# Editing an antibody Fv against a DUF1161 domain-containing protein

The target, a DUF1161 domain-containing protein from Pseudomonadota, has this sequence: MTSILMALLIGSAGPAFAQDQLRETALQMQAGQQFAEKLIQNALPIGKTGDFQLALKEGKNWECLVRIKNGAGYGTTVTADAESPERACVKAVLALNKEKAL

The starting Fv is: VH: QVQLVQSGAEVKKPGASVKVSCRASGYTFKLQRDSWVRQAPGQGLEWMGWILPVFSFGDYSQKLQGRVTMTTDTSTNTVYMELRTLQSDDTAVYYCARWPIRINPDTREPSKDVWGQGTTVTVSS VL: DVVMTQSPLSLPVTLGQPASISCRSSQSVSEKDGNNYFNWFQQGPGQSPRRLIYKISKRTSGVPDRFSGSGSGTDFTLKISRVEAEDVGVYYCMQDKDDKYTFGGGTKVEIK

Predicted complex (target, then binder):
Amino acid sequence: MTSILMALLIGSAGPAFAQDQLRETALQMQAGQQFAEKLIQNALPIGKTGDFQLALKEGKNWECLVRIKNGAGYGTTVTADAESPERACVKAVLALNKEKAL
Amino acid sequence: QVQLVQSGAEVKKPGASVKVSCRASGYTFKLQRDSWVRQAPGQGLEWMGWILPVFSFGDYSQKLQGRVTMTTDTSTNTVYMELRTLQSDDTAVYYCARWPIRINPDTREPSKDVWGQGTTVTVSS
Amino acid sequence: DVVMTQSPLSLPVTLGQPASISCRSSQSVSEKDGNNYFNWFQQGPGQSPRRLIYKISKRTSGVPDRFSGSGSGTDFTLKISRVEAEDVGVYYCMQDKDDKYTFGGGTKVEIK
């Protein structure tokens, strides 16, 4: 947290803007995690479970990793990138099905 | 078995907005994507955007970003497409379509696309 | 933006003869998962469009086997092995890479 705060304070708009952007990013991550949980919960077949990992990468690029549990291990794993956590996870979930869109 | 029924034809003046509805008969899916495609007279198909109605989450074509909004009413199984700041070149037939997502666990998910009947929107001065 | 360019724009055909429609994309339609997100749609006169082909070569349920799709990279082809009267209409290619869609300009198939 300290290094992120210092990077934003050095950044583009001064201390008040840097703190506002950090708060917005944290809110975006939190909302994205709630969205991704709901999305995966509703996307998987009955009796299947999965999880996700959501990360903000450089340049405001979000990555969502989604994987399906297969017994004690994991089966299919997909990652996708987008400009928001919701878009990244939607891309990843839609790509899980090799007959996506059909 | 699943049918998409769209609202009726509209005549609008430049600068106005139009809101077209698309109601699905049948069951509510946990994960469902609905798309909107328009076709100007004598022209080809143009994708406008899609929405995941359960999540109120969608994506729009870059051309229409800022002028189009898609919303849902899950209690009536209805999706709305609103296009603002209409111009004469927005005259078109507007289609909604439901394209299947294979990872949806609902066994009643259709195996092929379902299209609405189209809604003619005429923008004239 | 991915641009889809179809040729020919108009294709008069004789009943029972083959037809071939080309589509070129400005970018690859491949995704990280190794799949190619390329489709063909058909629109009969006064009708809503319908998807004929997805993932380059897979026929949608109920599509006759006289329709076949092929291609790779940026070049794609729809073939009708023996044109029937019901095949009249406009055919569109469409890419859905990254869940942002682009249609080609269309190819009108008509009986000469």

Numbering is sequential along each chain. Binder residues are labelled VH or VL, and unlabelled residues belong to the target.

The site centres on two helical stretches, around F35–A43 and E86–K100, and their adjoining loops. VH meets a largely hydrophobic surface including F35, L39, A43, V90 and L94, while VL lies mainly against charged residues and the target's C-terminus. All structures and binding effects here are model predictions and should not be taken as experimental results. Each mutant is compared with the reference, the best design so far, and its edits are kept only if it improves on that design.

## VH F57N

VH F57N is predicted to weaken binding. The CDR-H2 phenylalanine rests against F35, E86, R87 and V90, bridging the two helices, whereas the mutant cannot be placed reliably. Asparagine is probably too small and polar to cover this patch.

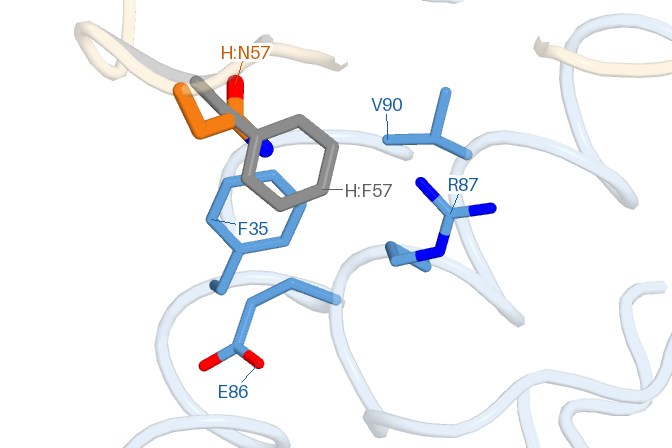
VH F57N laid onto the reference pose beside F35, E86, R87 and V90, with the old side chain gray, the new one orange and target residues blue. Only one of the repeated predictions is pictured each time, with dashes for its possible hydrogen bonds; the description keeps to bonds found in a majority of the models.

## VH F57E/D59K

With VH F57E/D59K, the modelled interface deteriorates, and no dependable pose emerges. The aromatic ring gives way to an acid near E86, and the CDR-H2 aspartate that formed a salt bridge with R87 becomes positive. Either edit could introduce repulsion, and their effects cannot be separated.

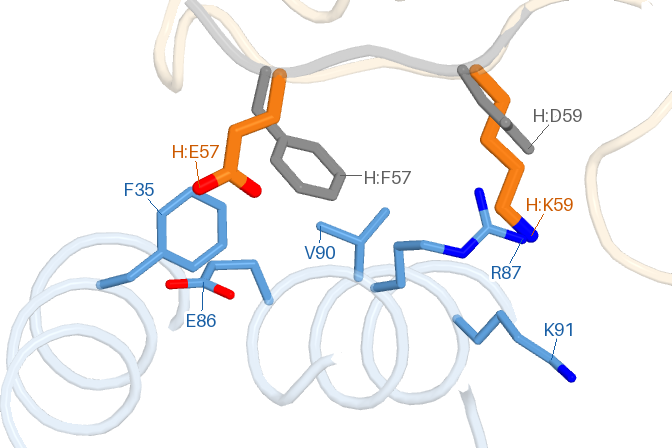
VH F57E/D59K laid onto the reference pose, with F35, E86, R87, V90 and K91.

## VH L31I

VH L31I leaves predicted binding about the same. In CDR-H1, leucine contacts L39 and A43, while isoleucine keeps A43 and trades L39 for N42. This surface appears to accept either shape of a medium-sized aliphatic side chain.

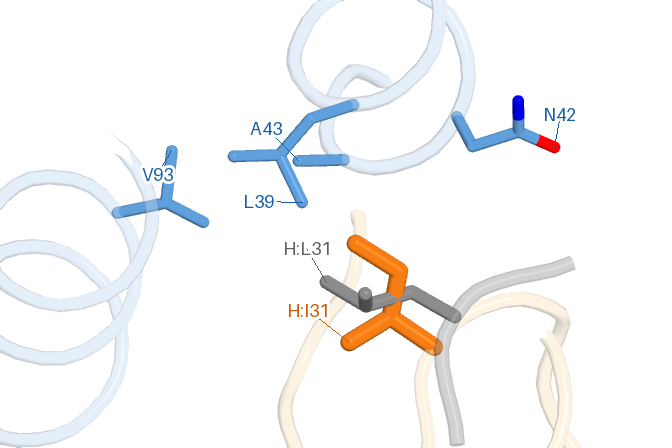
VH L31I with L39, N42, A43 and V93.

## VH V54A

Predicted binding is stronger with VH V54A, which becomes the reference. Both side chains only graze K38, so the direct contact explains little. Elsewhere, the VH G58 backbone gains a hydrogen bond to R87, and VL K100 no longer sits close to that like-charged arginine. The smaller residue may let CDR-H2 settle more favorably.

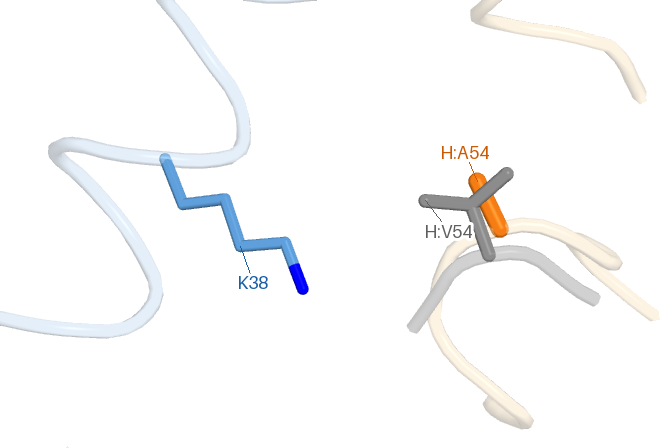
VH V54A beside K38.

## VH L31Y/P110V

The pair VH L31Y/P110V is predicted to weaken binding, leaving the Fv's placement uncertain. The leucine lay against L39 and A43, while the CDR-H3 proline had no consistent target contact. Tyrosine may be too bulky where leucine and isoleucine fit, but losing the proline could equally disturb the loop.

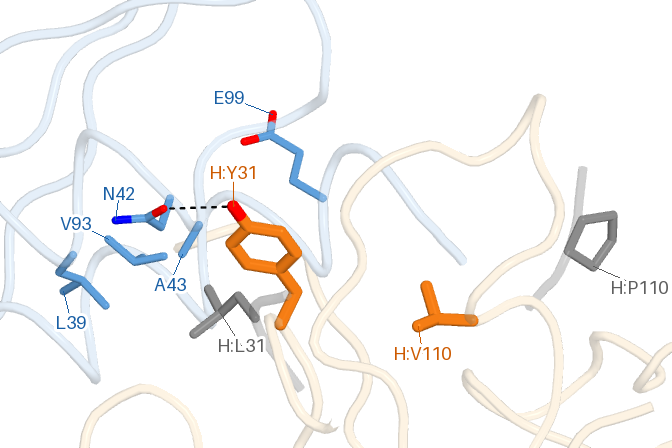
VH L31Y/P110V with L39, N42, A43, V93 and E99.

## VL Y37F

The modelled interface deteriorates with VL Y37F. The CDR-L1 tyrosine leans against target K100, and without its hydroxyl the complex has no trustworthy pose. A polar tip may suit these charged surroundings, although the tyrosine shows no hydrogen bond to the target that would explain the loss.

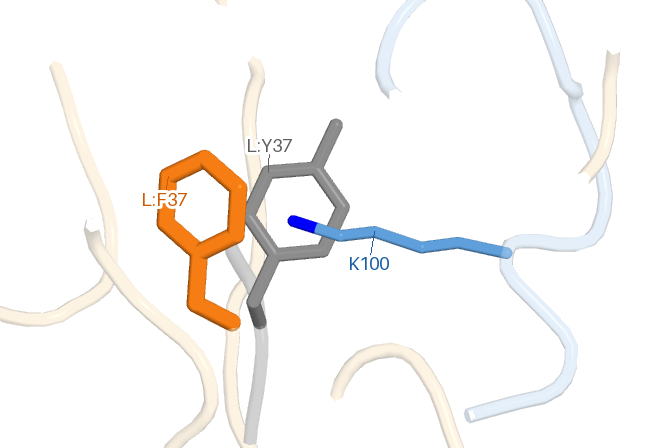
VL Y37F laid onto the reference pose, near target K100.

## VL Y37R

VL Y37R makes little difference to predicted binding. The pose shifts, and arginine lies against K98 instead of K100, despite their like charges. The contacts of VH R33 with L94 and VH N104 with P45 disappear. Tolerance of arginine but not phenylalanine fits a preference for a polar end, though the shift complicates the comparison.

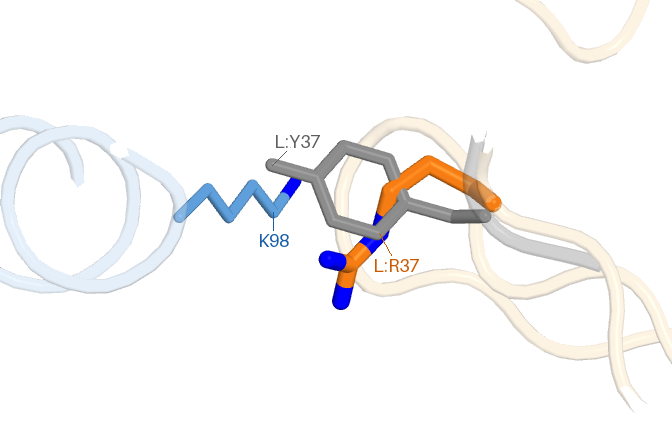
VL Y37R near K98, with the old binder laid onto the new pose.

## VH N104G

VH N104G is predicted to strengthen binding and is carried forward. The CDR-H3 asparagine contacted P45, whereas glycine merely brushes I68. However, neighbouring VH I103 gains a backbone-to-backbone hydrogen bond with A43, and VH L31 reaches N42. Glycine's small size and flexibility plausibly let the loop approach the helix end more closely.

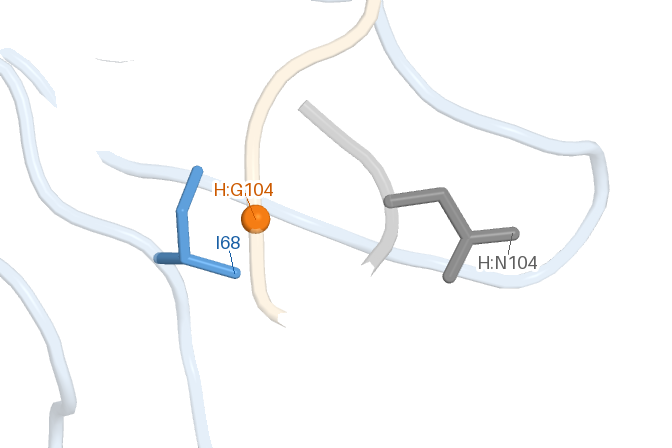
VH N104G near I68, with the old binder laid onto the new pose.

## VH R33G

Predicted binding is far weaker with VH R33G, and no reliable pose remains. The CDR-H1 arginine lay against L94, presumably using its aliphatic stem. Since VL Y37R lost that contact at little cost, the damage may also reflect a cavity or a loosened loop left by glycine.

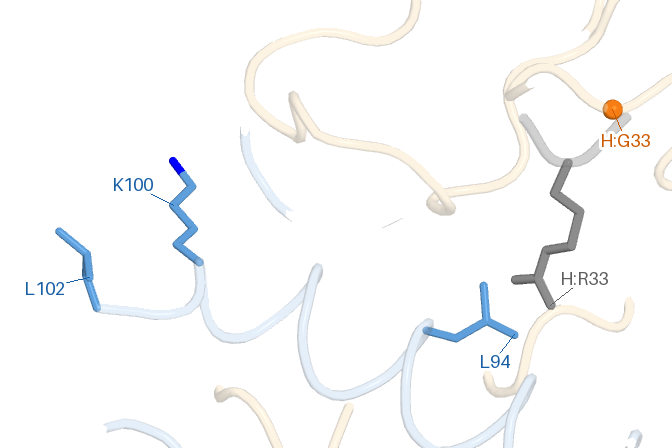
VH R33G with target L94, K100 and L102.

## VL D98E

With VL D98E, the modelled interface is essentially unchanged in quality. Either acid in CDR-L3 forms a salt bridge with K91, whose flexible side chain can probably accommodate the extra length. A new hydrogen bond from VH K30 to the Q41 backbone brings no clear benefit.

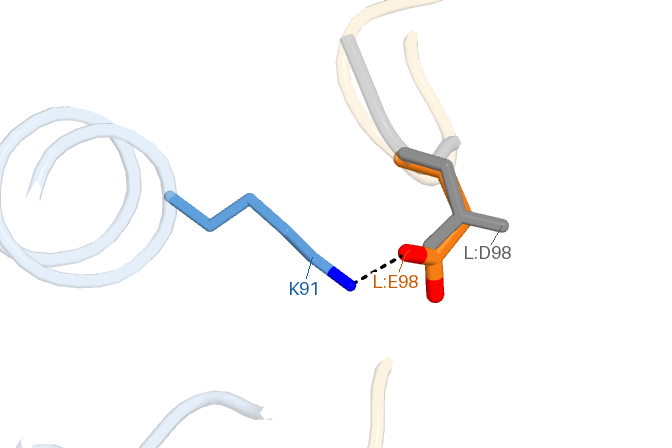
VL D98E beside K91.

## VH I101V/R102I

The modelled interface improves with VH I101V/R102I, the new reference. Valine preserves the isoleucine's contacts with L94 and N97. At the next CDR-H3 position, isoleucine keeps the backbone hydrogen bond to N97 and adds contact with P45, while VH W99 loses touch with L102. A hydrophobic side chain against the proline ring is a plausible gain, but neither edit is tested alone.

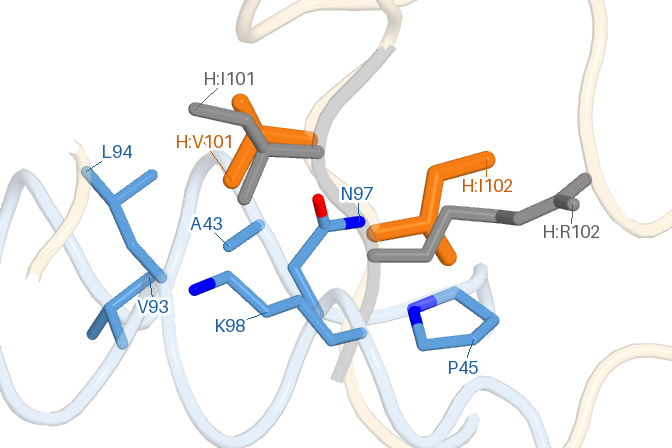
VH I101V/R102I with A43, P45, V93, L94, N97 and K98.

## VH I102V

VH I102V makes predicted binding weaker. Valine retains both the P45 contact and the backbone hydrogen bond to N97, and VH D106 now also touches P45. The contacts therefore do not explain the decline, although the shorter side chain may bury less of the proline.

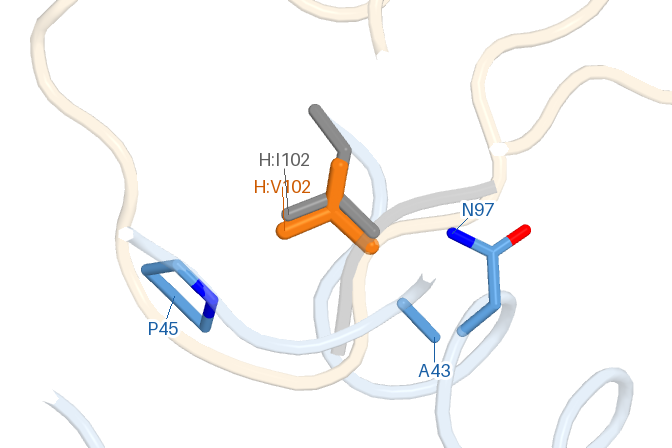
VH I102V with A43, P45 and N97.

## VH G58L

Predicted binding holds roughly steady with VH G58L. This CDR-H2 position hydrogen-bonds to R87 through its backbone, which leucine does too, so the side chain seems to matter little. Meanwhile, VL Y54 gains a hydrogen bond to the A101 backbone and VL K55 loses one to the E99 backbone.

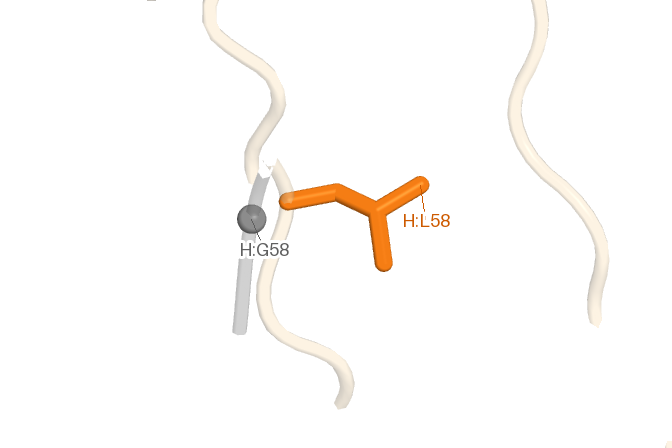
VH G58L, with no target residue close enough to be drawn.

## VH I103V

Shortening the side chain with VH I103V is predicted to weaken binding. The CDR-H3 isoleucine nestles among A43, L44, I68, V93, L96 and N97. Valine keeps the backbone hydrogen bond with A43 but loses L44 and V93, suggesting that it underfills a hydrophobic pocket. VL K55 also loses its hydrogen bond to E99, a loss tolerated with VH G58L.

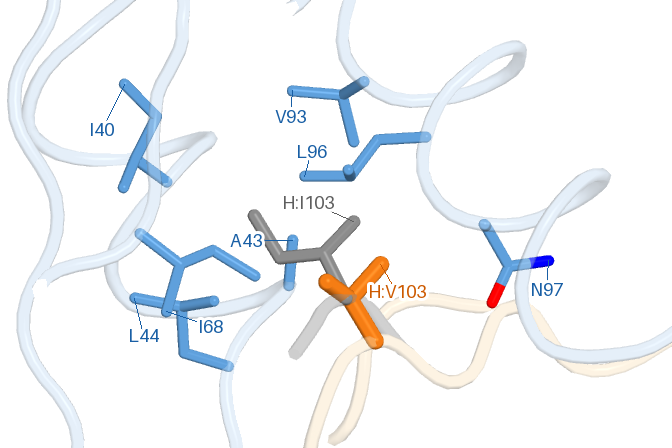
VH I103V among I40, A43, L44, I68, V93, L96 and N97.

## VH F55V/T107P

VH F55V/T107P gives stronger predicted binding and replaces the reference. Valine in CDR-H2 contacts F35, K38 and L39, as phenylalanine did, and neither threonine nor proline in CDR-H3 steadily touches the target. Beside these edits, the VH A54 backbone gains a hydrogen bond to K38, and VH D106 meets P45 and hydrogen-bonds to the I46 backbone. Valine may allow a closer approach and proline may stiffen its loop, but their contributions are unresolved.

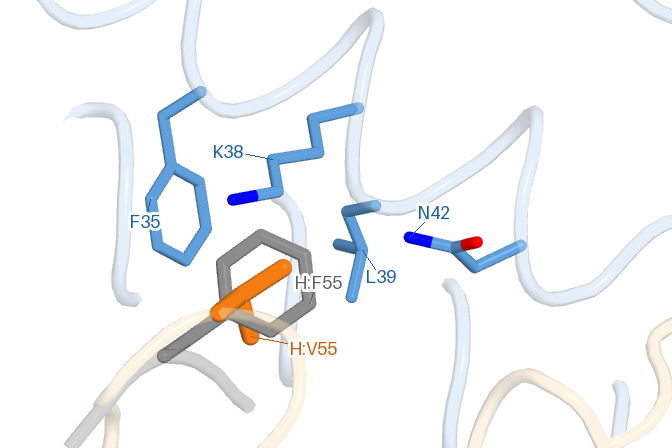
VH F55V with F35, K38, L39 and N42.

## VL D33R/K97I

VL D33R/K97I has little effect on predicted binding. The CDR-L1 aspartate sat near like-charged E99, whereas arginine hydrogen-bonds to the T77 backbone and contacts V78. Neither lysine nor isoleucine in CDR-L3 consistently engages the target. VL R51 loses its contact with L102, which may offset any relief from repulsion.

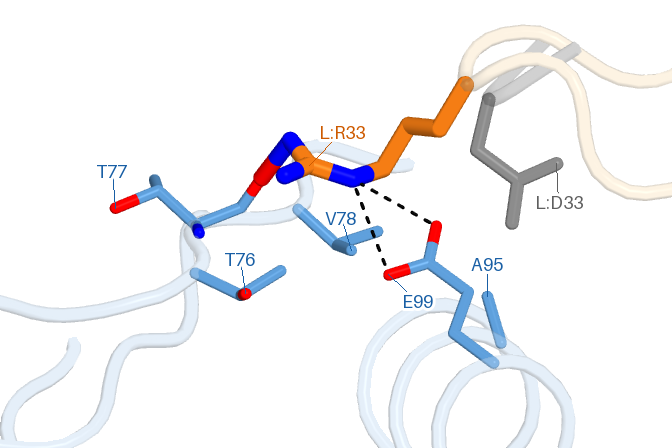
VL D33R with T76, T77, V78, A95 and E99.

## VH V55W/P110M

The modelled interface deteriorates sharply with VH V55W/P110M, and the Fv has no convincing placement. Valine fitted against F35, K38 and L39, while the proline only skimmed A101. Tryptophan may overfill a space that accepts valine or phenylalanine, but methionine could also disrupt CDR-H3 by removing the proline's constraint.

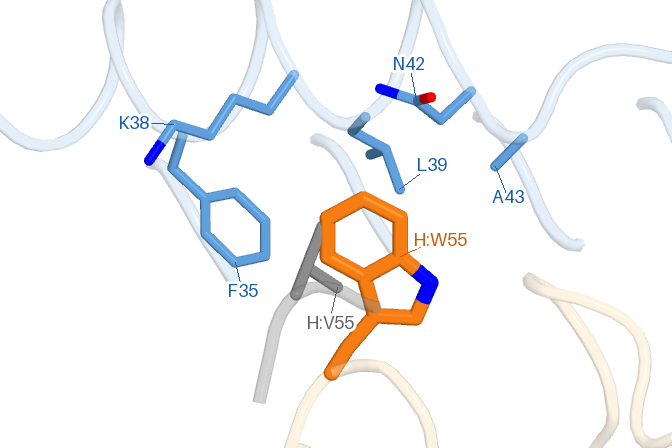
VH V55W with F35, K38, L39, N42 and A43.

## VH D106P/VL D33F

For VH D106P/VL D33F, predicted binding is about unchanged. Proline gives up the aspartate's contacts with P45 and I46, while phenylalanine replaces the repulsion near E99 with packing against T76, V78 and E99. Elsewhere, VH K30 gains a hydrogen bond to the L44 backbone and VL Y37 touches E99, but VH R33 nears like-charged K98 and the VL D96 backbone loses its hydrogen bond to that lysine. Gains and losses may cancel.

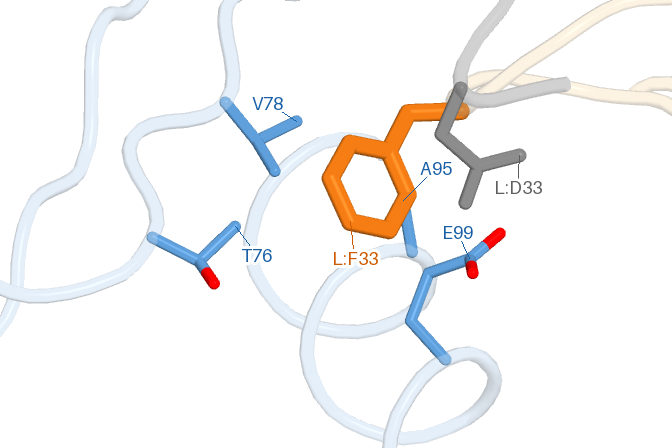
VL D33F with T76, V78, A95 and E99.

## The resulting design

The best design carries VH V54A/F55V/I101V/R102I/N104G/T107P, with VL unchanged. Its interface is confidently modelled, and its predicted binding is far stronger than at the start.

Its sequence is: VH: QVQLVQSGAEVKKPGASVKVSCRASGYTFKLQRDSWVRQAPGQGLEWMGWILPAVSFGDYSQKLQGRVTMTTDTSTNTVYMELRTLQSDDTAVYYCARWPVIIGPDPREPSKDVWGQGTTVTVSS VL: DVVMTQSPLSLPVTLGQPASISCRSSQSVSEKDGNNYFNWFQQGPGQSPRRLIYKISKRTSGVPDRFSGSGSGTDFTLKISRVEAEDVGVYYCMQDKDDKYTFGGGTKVEIK

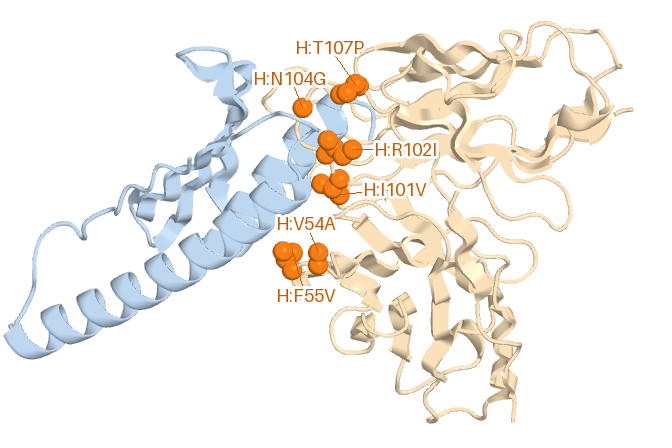
The whole final complex, with the target pale blue, the binder pale orange and side chains that differ from the start as orange spheres.

## What the target wants from a binder

The predictions favor a hydrophobic VH core anchored by backbone hydrogen bonds to K38, A43 and N97. Isoleucine is preferred to valine both at VH 103, in the pocket formed by A43, L44, I68, V93 and L96, and at VH 102, against P45. Phenylalanine suits VH 57, between F35 and V90, and leucine or isoleucine suits VH 31, beside A43. Small residues at VH 54 and 104 appear to help neighbouring backbone groups engage. Valine at VH 55 and 101 and proline at VH 107 are supported only as parts of paired edits.

Around this core, the models retain acids facing the target's basic residues: VH D59 with R87, VL E31 and VL D99 with K98, and, where tested, either acid at VL 98 with K91. VL 37 appears to need a polar tip, while new contacts from VL 33 bring no net gain in the pairs tried.

The predictions argue against removing the VH R33 side chain, replacing VH F57 with a small polar residue, or stripping the hydroxyl from VL Y37. Charge reversal at VH 59, larger aromatics at VH 31 or 55, and replacement of VH P110 also warrant caution, although each appears only alongside another edit.